# Mutations in an antibody Fv modelled against a plasmid stabilization protein

The target is a plasmid stabilization protein from Alphaproteobacteria, or possibly one domain of it.

Target sequence: MIVRLSSSAEDDLEDIGDYIAREDPRSAVEHVRVLRAKCMDLAYFPRRFALVAGQEPEGVRRRVHGNYVILYRIDDAAVVILHIVHGARDYGRLL

Starting Fv, with the heavy chain (HC) and light chain (LC) each numbered sequentially: VH: EVQLVESGGGLVQPGGSLRLSCAASGFNLNLYYMHWVRQAPGKGLEWVAYIDPLESSTSYADSVKGRFTISADTSKNTAYLQMNSLRAEDTAVYYCARGRSNLLILVFNPSPGLLKYWGQGTLVTVSS VL: DIQMTQSPSSLSASVGDRVTITCRASQSIGDNLAWYQQKPGKAPKLLIYSASTRQSGVPSRFSGSRSGTDFTLTISSLQPEDFATYYCQQYYSNLGTFGQGTKVEIK

Structure prediction before any mutation:
Amino acid sequence: MIVRLSSSAEDDLEDIGDYIAREDPRSAVEHVRVLRAKCMDLAYFPRRFALVAGQEPEGVRRRVHGNYVILYRIDDAAVVILHIVHGARDYGRLL
Amino acid sequence: EVQLVESGGGLVQPGGSLRLSCAASGFNLNLYYMHWVRQAPGKGLEWVAYIDPLESSTSYADSVKGRFTISADTSKNTAYLQMNSLRAEDTAVYYCARGRSNLLILVFNPSPGLLKYWGQGTLVTVSS
Amino acid sequence: DIQMTQSPSSLSASVGDRVTITCRASQSIGDNLAWYQQKPGKAPKLLIYSASTRQSGVPSRFSGSRSGTDFTLTISSLQPEDFATYYCQQYYSNLGTFGQGTKVEIK
């Protein structure tokens, strides 16, 4: 399957990178690289991660990586990354 | 909230100079490509210059090369366009715009020229 | 240099019409194309990037597509706030190049 980042997911990666880069720009690059890689590997077995409670009809799933949650859905031909958020957030209102 | 505010426009005679400023807020200017784009009255958009403040690299349109200098002061979160040897054809509204994040470019390898955020513009009029 | 040929230069349309604007690149640029909307006296606003990705907050009636070096912006049902000038921009090269614009006017 093809993995596609939404505009919102790209904005989220910018925000995450900027936050980390205030202290350590090299660490920010590595974190964004890892988060992107975790998004891209959802091309394989994309149903292995749980559905978000309350979003089951929309098919929204979550993958946790460190302090971040990757929110995505599976369309006919693609995995669409919807958001990448810090784990403490109420991401229900983003969906 | 990302904001860009241009200033420094005005009326100037041919051969004169002006310095435009672009004050940025809501983001660290050092982490983004910054651009100037101009629009002559009743005309389309023309890219002018960009700076990567992190690497101190710059690029210019052929029409302004040698006359204009883009710079950034990251301590003031402000980009500048120094315009020398001004000509009537430089008359335009000058916009600053934020390009792509340096981090996204390193990770995605896209061109820096996508312009998501724009200032309100400042008018430069070059006439006798 | 990469040249962007945008057409038409202007069009007249009514609210509810389907509007199509095209850009052609002089060479392959992949998906490195953006569409901007500009209203009189205002700065341009990004609508579409990567040829077909809608920017956050842009209404779903705006869509973009690519066929080779031909790019299309479509407004599926024109609204009163959509009367504006539209620009394409290639950003494949560092020197970014804009089309000459398409003015969409009320009929």
């Amino acid at each position: 399957m093809i993995v596609r980042l939404s505009s919102s997911a790209e904005d989220d990666l910018e925000d995450i990178g900027d936050y980390i880069a205030r202290e350590d720009p090299r660490s920010a690059v590595e974190h964004v690289r890892v988060l992107r890689a975790k998004c891209m590997d959802l091309a394989y077995f994309p149903r292995r991660f749980a559905l978000v409670a309350g979003q089951e009809p929309e098919g929204v799933r979550r993958r946790v990586h460190g302090n971040y949650v990757i929110l995505y859905r599976i369309d006919d031909a693609a995995v669409v990354i919807l958001h990448i958020v810090h784990g403490a957030r109420d991401y229900g209102r983003l969906l | 909230e990302v904001q860009l505010v241009e200033s420094g426009g005005g009326l100037v005679q041919p051969g004169g100079s002006l310095r435009l400023s672009c004050a940025a807020s809501g983001f660290n200017l050092n982490l983004y490509y910054m651009h100037w784009v101009r629009q002559a009255p009743g005309k389309g958009l023309e890219w002018v210059a960009y700076i990567d403040p992190l690497e101190s690299s710059t690029s210019y349109a052929d029409s302004v090369k040698g006359r204009f200098t883009i710079s950034a002061d990251t301590s003031k979160n402000t980009a500048y366009l120094q315009m020398n040897s001004l000509r009537a054809e430089d008359t335009a509204v000058y916009y600053c715009a934020r390009g792509r994040s340096n981090l996204l470019i390193l990770v995605f390898n896209p061109s820096p020229g996508l312009l998501k955020y724009w200032g309100q513009g400042t008018l430069v009029t070059v006439s006798s | 240099d990469i040249q962007m040929t945008q057409s038409p230069s202007s069009l007249s349309a009514s609210v509810g019409d389907r509007v199509t604007i095209t850009c052609r690149a002089s060479q392959s640029i992949g998906d490195n194309l953006a569409w901007y909307q500009q209203k009189p006296g205002k700065a341009p606003k990004l609508l579409i990037y990567s040829a077909s990705t809608r920017q956050s907050g842009v209404p779903s009636r705006f869509s973009g597509s690519r066929s080779g070096t031909d790019f299309t912006l479509t407004i599926s049902s024109l609204q009163p706030e959509d009367f504006a000038t539209y620009y394409c921009q290639q950003y494949y090269s560092n020197l970014g190049t804009f089309g000459q614009g398409t003015k969409v006017e009320i009929k």

Nothing here was measured; all structures and binding effects are computed predictions.

(1) HC p.Leu31Arg replaces a CDR-H1 leucine that rests against target Asp18 and Ala21. The mutant's predicted grip on the target loosens, and the starting design is kept. No reliable pose emerges, so the new contacts are unknown. Although arginine could pair with Asp18, it may be a poor substitute for a nonpolar side chain beside Ala21.

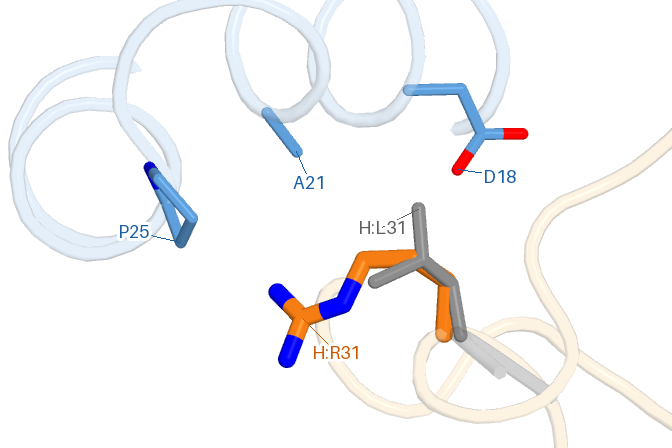
HC p.Leu31Arg near target Asp18, Ala21 and Pro25, with the old side chain in gray, the new one in orange and target residues in blue. The close-ups each come from a single predicted structure, whose polar contacts are dashed; some don't hold up in repeat predictions, and the text doesn't count them.

(2) HC p.Leu31Glu is combined with HC p.Leu103Tyr, which replaces a CDR-H3 leucine lying over target Gly17, Ala28 and Val29. The pair amounts to a predicted downgrade to binding and is dropped. The pose is again uncertain. Glutamate might be repelled by target Asp18, and tyrosine might crowd the site at 103, but the effects cannot be separated.

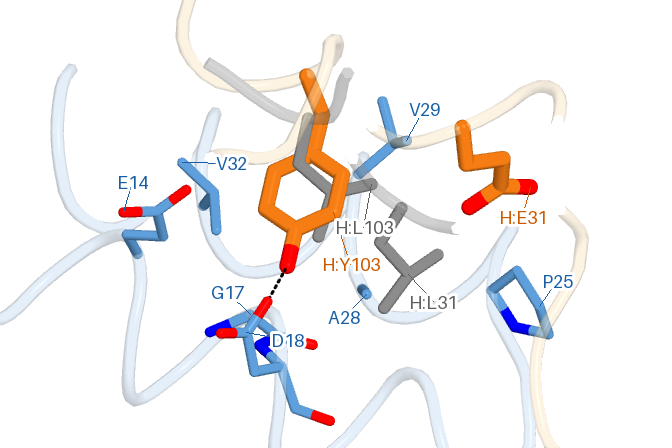
HC p.Leu31Glu and p.Leu103Tyr with target residues including Gly17, Asp18, Ala28 and Val29.

(3) HC p.Leu103Asp is paired with HC p.Phe108Tyr, at a CDR-H3 phenylalanine that touches target Leu5, Leu13 and Arg36. Predicted binding worsens, and neither mutation is kept. The model gives no dependable placement. Both mutations bring polar groups to largely nonpolar contacts, where shedding water could be costly.

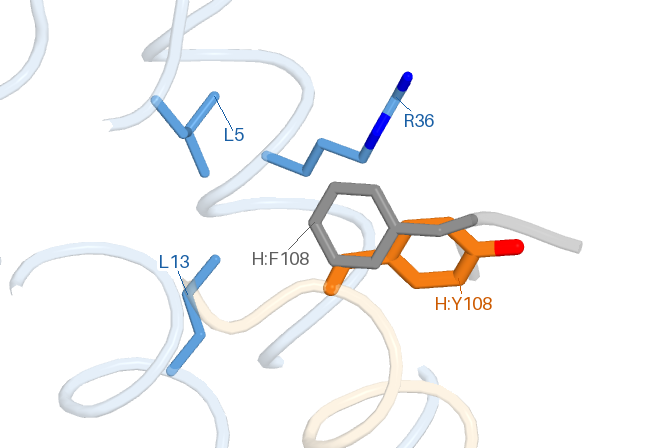
HC p.Phe108Tyr, overlaid on the earlier design's pose, with target Leu5, Leu13 and Arg36.

(4) HC p.Phe108Tyr returns alongside HC p.Leu104Lys, which replaces a leucine in contact with target Glu14. This Fv is expected to end up binding worse, so the starting design stands. Without a trustworthy pose, there is no evidence that lysine pairs with Glu14. Tyr108 is shared with mutant 3, but is not tested alone and cannot be singled out.

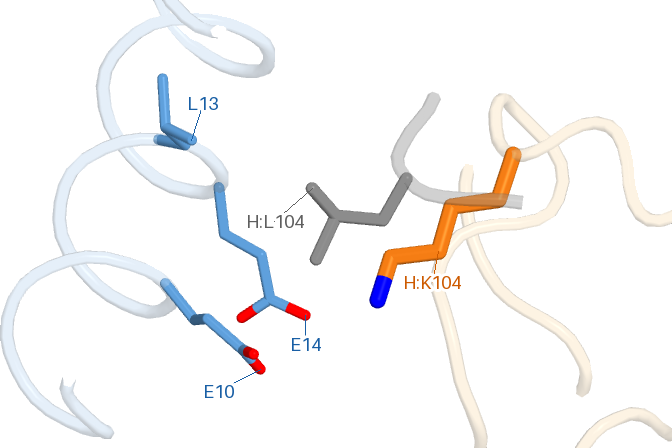
HC p.Leu104Lys, overlaid on the earlier design's pose, with target Glu10, Leu13 and Glu14.

(5) HC p.Leu103Ile exchanges the leucine over target Gly17, Ala28 and Val29 for its isomer. This mutant is predicted to bind more strongly and becomes the best design so far. Ile103 retains those partners and adds target Val32, while HC Leu104 reaches target Leu13 and HC Leu106 reaches target Val29. Branching closer to the backbone may help seat the surrounding loop against the target's helices.

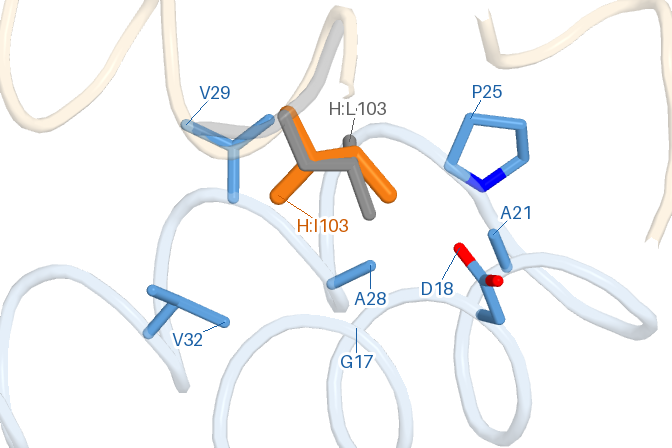
HC p.Leu103Ile among target residues including Gly17, Ala28, Val29 and Val32.

(6) HC p.Phe108Leu shrinks the side chain facing target Leu5, Leu13 and Arg36, and HC p.Pro110Leu replaces a proline with no stable target contact. The modelled grip tightens greatly, and both are carried forward. Leu108 keeps target Leu5 and Arg36 but leaves Leu13, and Leu110 only grazes target Glu10. HC Tyr32 gains target Glu14, HC Leu104 gains target Glu10, and HC Ile103 loses target Ala28. Removing an aromatic ring or a rigid proline may let the loop settle, though neither mutation can be credited alone.

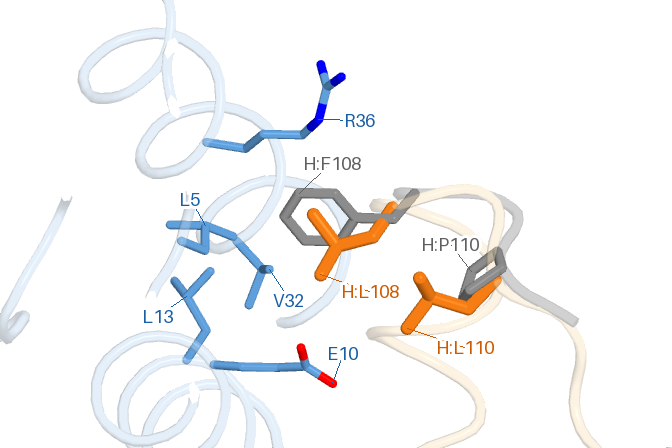
HC p.Phe108Leu and p.Pro110Leu with target Leu5, Glu10, Leu13, Val32 and Arg36.

(7) HC p.Asn102Trp alters a CDR-H3 asparagine that has no lasting contact with the target. It is a predicted upgrade to binding and joins the best design so far. Trp102 lies against target Pro25 and Val29, and its broad ring probably helps by covering this nonpolar surface. HC Arg100 also gains a salt bridge to target Asp11, while HC Ile103 trades target Gly17 for Ala28.

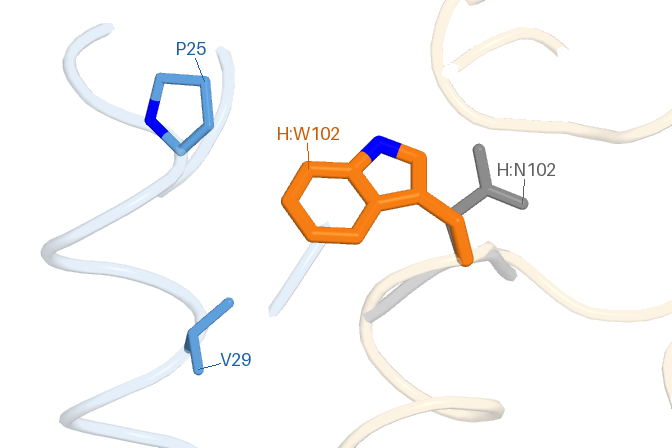
HC p.Asn102Trp with target Pro25 and Val29.

(8) HC p.Leu31Thr puts a small polar residue in place of the leucine against target Asp18 and Ala21. Computed binding worsens, and leucine stays. Thr31 hydrogen-bonds to target Asp18, as does HC Asn28 through a backbone interaction, but the Ala21 contact disappears. HC Tyr32 loses its hydrogen bond to target Asp18, and HC Arg100 its bridge to target Asp11. Together with mutants 1 and 2, this suggests that position 31 benefits from nonpolar bulk reaching Ala21.

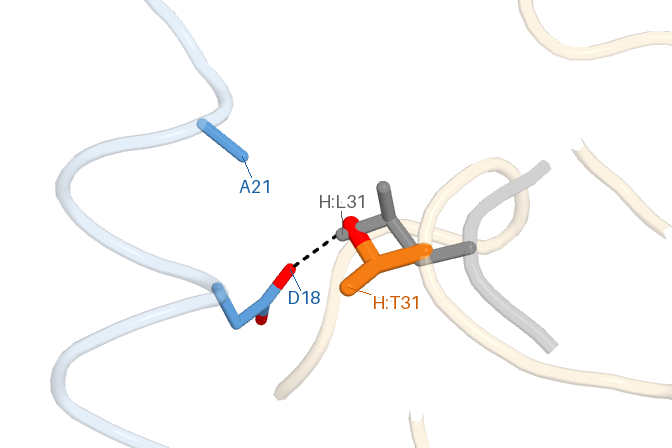
HC p.Leu31Thr with target Asp18 and Ala21.

(9) HC p.Leu104Pro replaces a leucine now spanning target Glu10, Leu13 and Glu14. With it comes LC p.Tyr49Phe, at a framework tyrosine that touches target Ser7 and Glu10 and hydrogen-bonds to the latter. The Fv is predicted to bind far worse, and both are discarded. Pro104 retains only Glu14, and Phe49 merely brushes Ser7. The pose shifts, forming some new contacts but breaking others, including the salt bridge from HC Arg98 to target Glu14. Proline's backbone constraint, the missing tyrosine hydroxyl or both could be responsible.

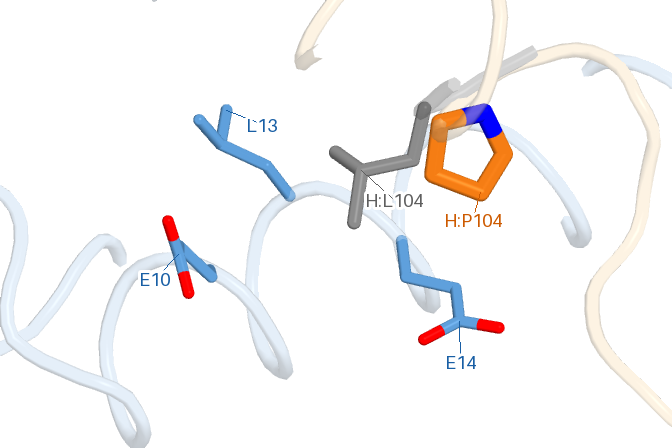
HC p.Leu104Pro with target Glu10, Leu13 and Glu14.

(10) HC p.Val107Met lengthens a side chain set against target Val32, Arg33 and Arg36. This mutant is modelled to bind much more weakly than the best design so far and is set aside. Met107 touches target Val29, Val32 and Arg33 and makes a backbone hydrogen bond with Arg36. However, HC Trp102 loses target Pro25 and HC Leu106 loses target Val29, suggesting that the longer side chain displaces its neighbors.

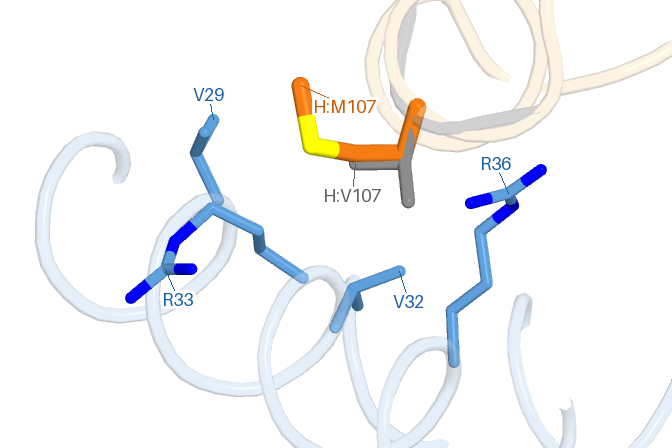
HC p.Val107Met with target Val29, Val32, Arg33 and Arg36.

(11) HC p.Ile103Leu restores the original residue where isoleucine contacts target Ala28, Val29 and Val32. The predicted grip loosens, so isoleucine is retained. Leu103 touches the same residues plus target Gly17, but HC Trp102 slips off target Pro25. Since leucine also reaches Val32 here, isoleucine's advantage probably lies in how it positions the loop.

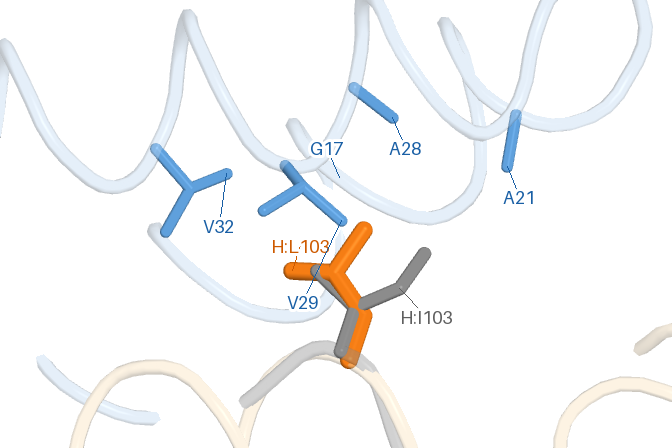
HC p.Ile103Leu with target Gly17, Ala21, Ala28, Val29 and Val32.

(12) LC p.Arg54Ser shortens a CDR-L2 residue that only skims target Ser7. The mutation is roughly neutral for predicted binding and is not adopted. Ser54 makes similarly faint contact, so this peripheral side chain appears to contribute little.

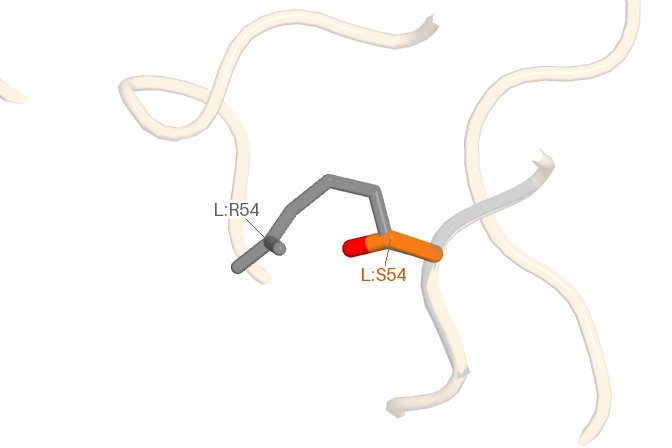
LC p.Arg54Ser, with no target residue near enough to be drawn.

(13) HC p.Arg100Ile replaces the arginine that forms salt bridges with target Glu10, Asp11 and Glu14. Predicted binding worsens sharply, and arginine stays. Ile100 scarcely reaches Glu14, and the salt bridges are gone, although HC Ile103 regains target Gly17. This acidic cluster seems to need a long, positively charged partner.

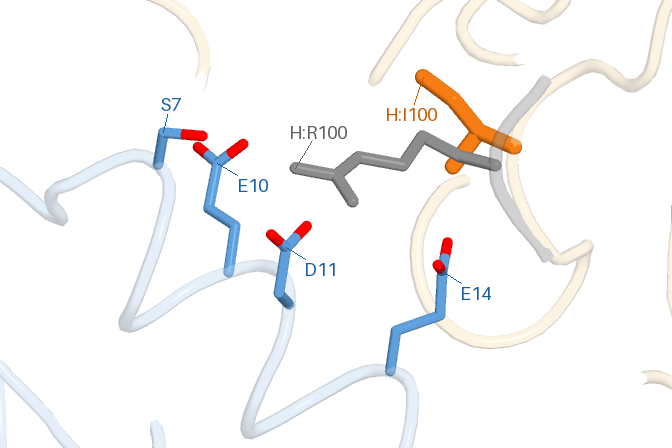
HC p.Arg100Ile with target Ser7, Glu10, Asp11 and Glu14.

(14) HC p.Leu104Trp enlarges the residue lying across target Glu10, Leu13 and Glu14. The Fv is expected to end up binding much worse, and the mutation is rejected. Trp104 meets the same partners, but HC Arg100 loses its bridge to target Asp11, HC Leu106 loses target Val29, and HC Ile103 moves from target Ala28 to Gly17. The large ring likely disturbs the fit of the wider loop.

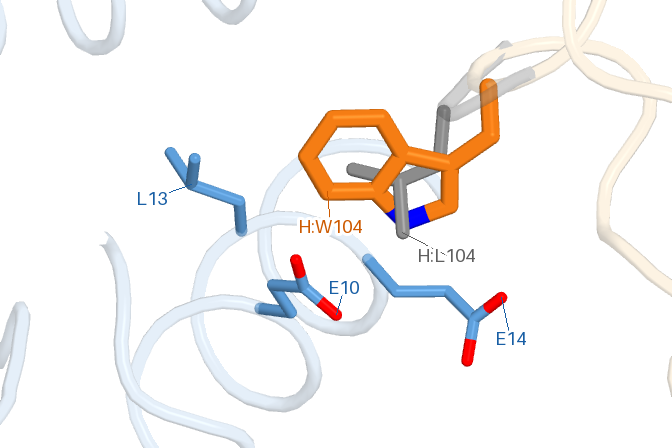
HC p.Leu104Trp with target Glu10, Leu13 and Glu14.

(15) HC p.Lys116Pro removes a CDR-H3 lysine that forms a salt bridge with target Asp11. This mutant is computed to bind about as strongly as the best design so far, which remains unchanged. Pro116 has no persistent target contact. The lost bridge may be dispensable because HC Arg100 also engages Asp11.

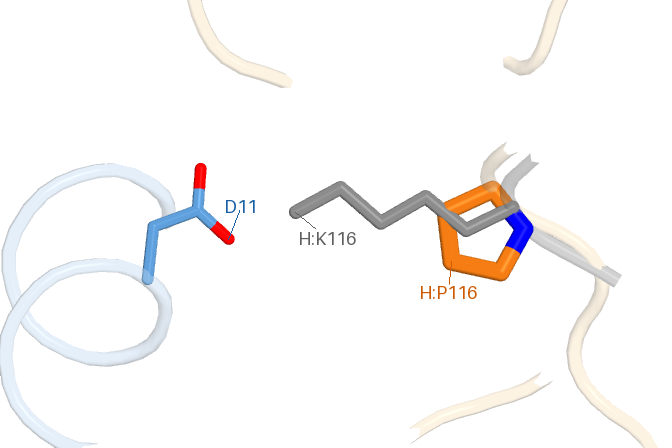
HC p.Lys116Pro with target Asp11.

(16) HC p.Leu104Phe places another aromatic residue at the site facing target Glu10, Leu13 and Glu14. The modelled grip loosens, and leucine is kept. Phe104 preserves these contacts and HC Arg100 adds packing against target Glu14, but HC Leu108 loses target Leu5. The milder penalty than with tryptophan is consistent with a space that suits leucine and accommodates larger rings progressively less well.

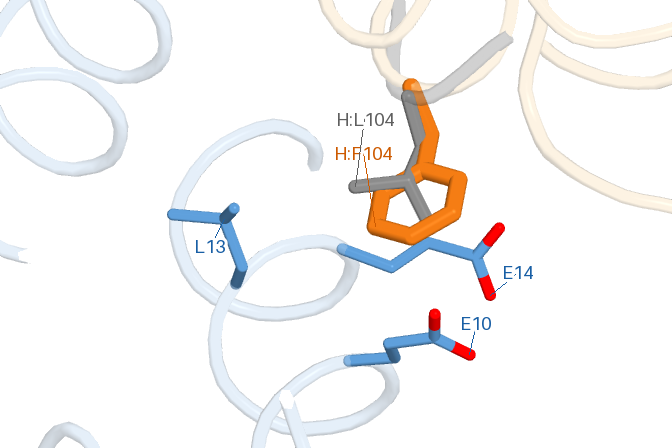
HC p.Leu104Phe with target Glu10, Leu13 and Glu14.

(17) HC p.Leu106Phe enlarges a residue touching target Val29, while LC p.Tyr49Arg replaces the tyrosine that contacts target Ser7 and hydrogen-bonds to Glu10. The pair is a large predicted downgrade to binding and is not kept. Phe106 still meets Val29, and Arg49 touches Ser7 and forms salt bridges with Glu10 and Asp11. Despite further gains nearby, HC Arg100 loses its bridge to target Asp11 and LC Gln55 its hydrogen bond to target Ser7. The two arginines may compete for the same acidic residues, but an effect of Phe106 cannot be excluded.

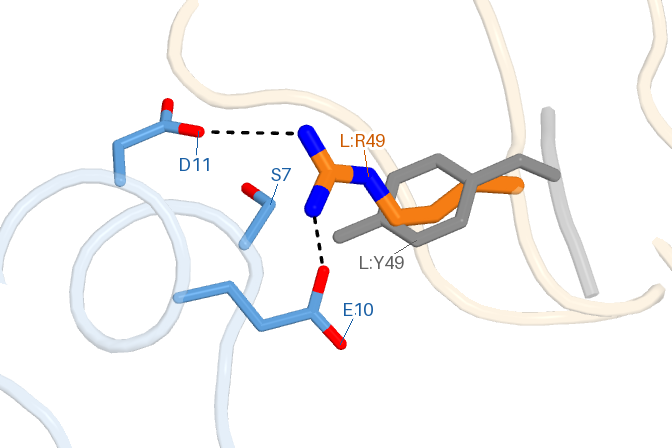
LC p.Tyr49Arg with target Ser7, Glu10 and Asp11.

The best design overall is mutant 7, which carries HC p.Asn102Trp, p.Leu103Ile, p.Phe108Leu and p.Pro110Leu. It has a confidently modelled interface and is predicted to bind far better than the starting Fv.

Final sequences: VH: EVQLVESGGGLVQPGGSLRLSCAASGFNLNLYYMHWVRQAPGKGLEWVAYIDPLESSTSYADSVKGRFTISADTSKNTAYLQMNSLRAEDTAVYYCARGRSWILILVLNLSPGLLKYWGQGTLVTVSS VL: DIQMTQSPSSLSASVGDRVTITCRASQSIGDNLAWYQQKPGKAPKLLIYSASTRQSGVPSRFSGSRSGTDFTLTISSLQPEDFATYYCQQYYSNLGTFGQGTKVEIK

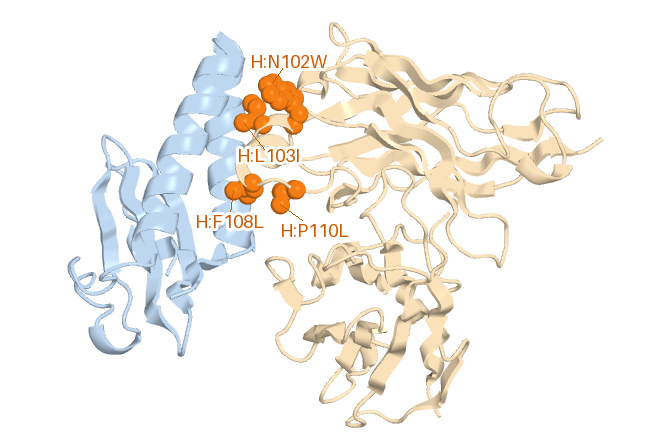
The whole final complex, with the target in pale blue, the Fv in pale orange and side chains that differ from the start as orange spheres.

Against this target, the predictions favor a CDR-H3 that combines a positive anchor with closely fitted nonpolar side chains. HC Arg100 serves the acidic target residues Glu10, Asp11 and Glu14, with HC Arg98 also bridging to Glu14. A broad ring at HC 102 covers target Pro25 and Val29, and isoleucine is preferred to leucine at HC 103, over target Ala28, Val29 and Val32. Leucine suits HC 104 and compact valine suits HC 107, while leucines at HC 108 and 110 are supported as a pair.

Beyond this loop, the models favor leucine at HC 31, against target Asp18 and Ala21. They also argue for keeping LC Tyr49 beside target Ser7 and Glu10, although it is only ever replaced in double mutants. The side chains at LC 54 and HC 116 appear to matter little. The predictions advise against losing the charge at HC 100, placing aromatic rings at HC 104, lengthening HC 107 or making HC 31 polar, and they suggest avoiding new polar contacts that come at the expense of established ones.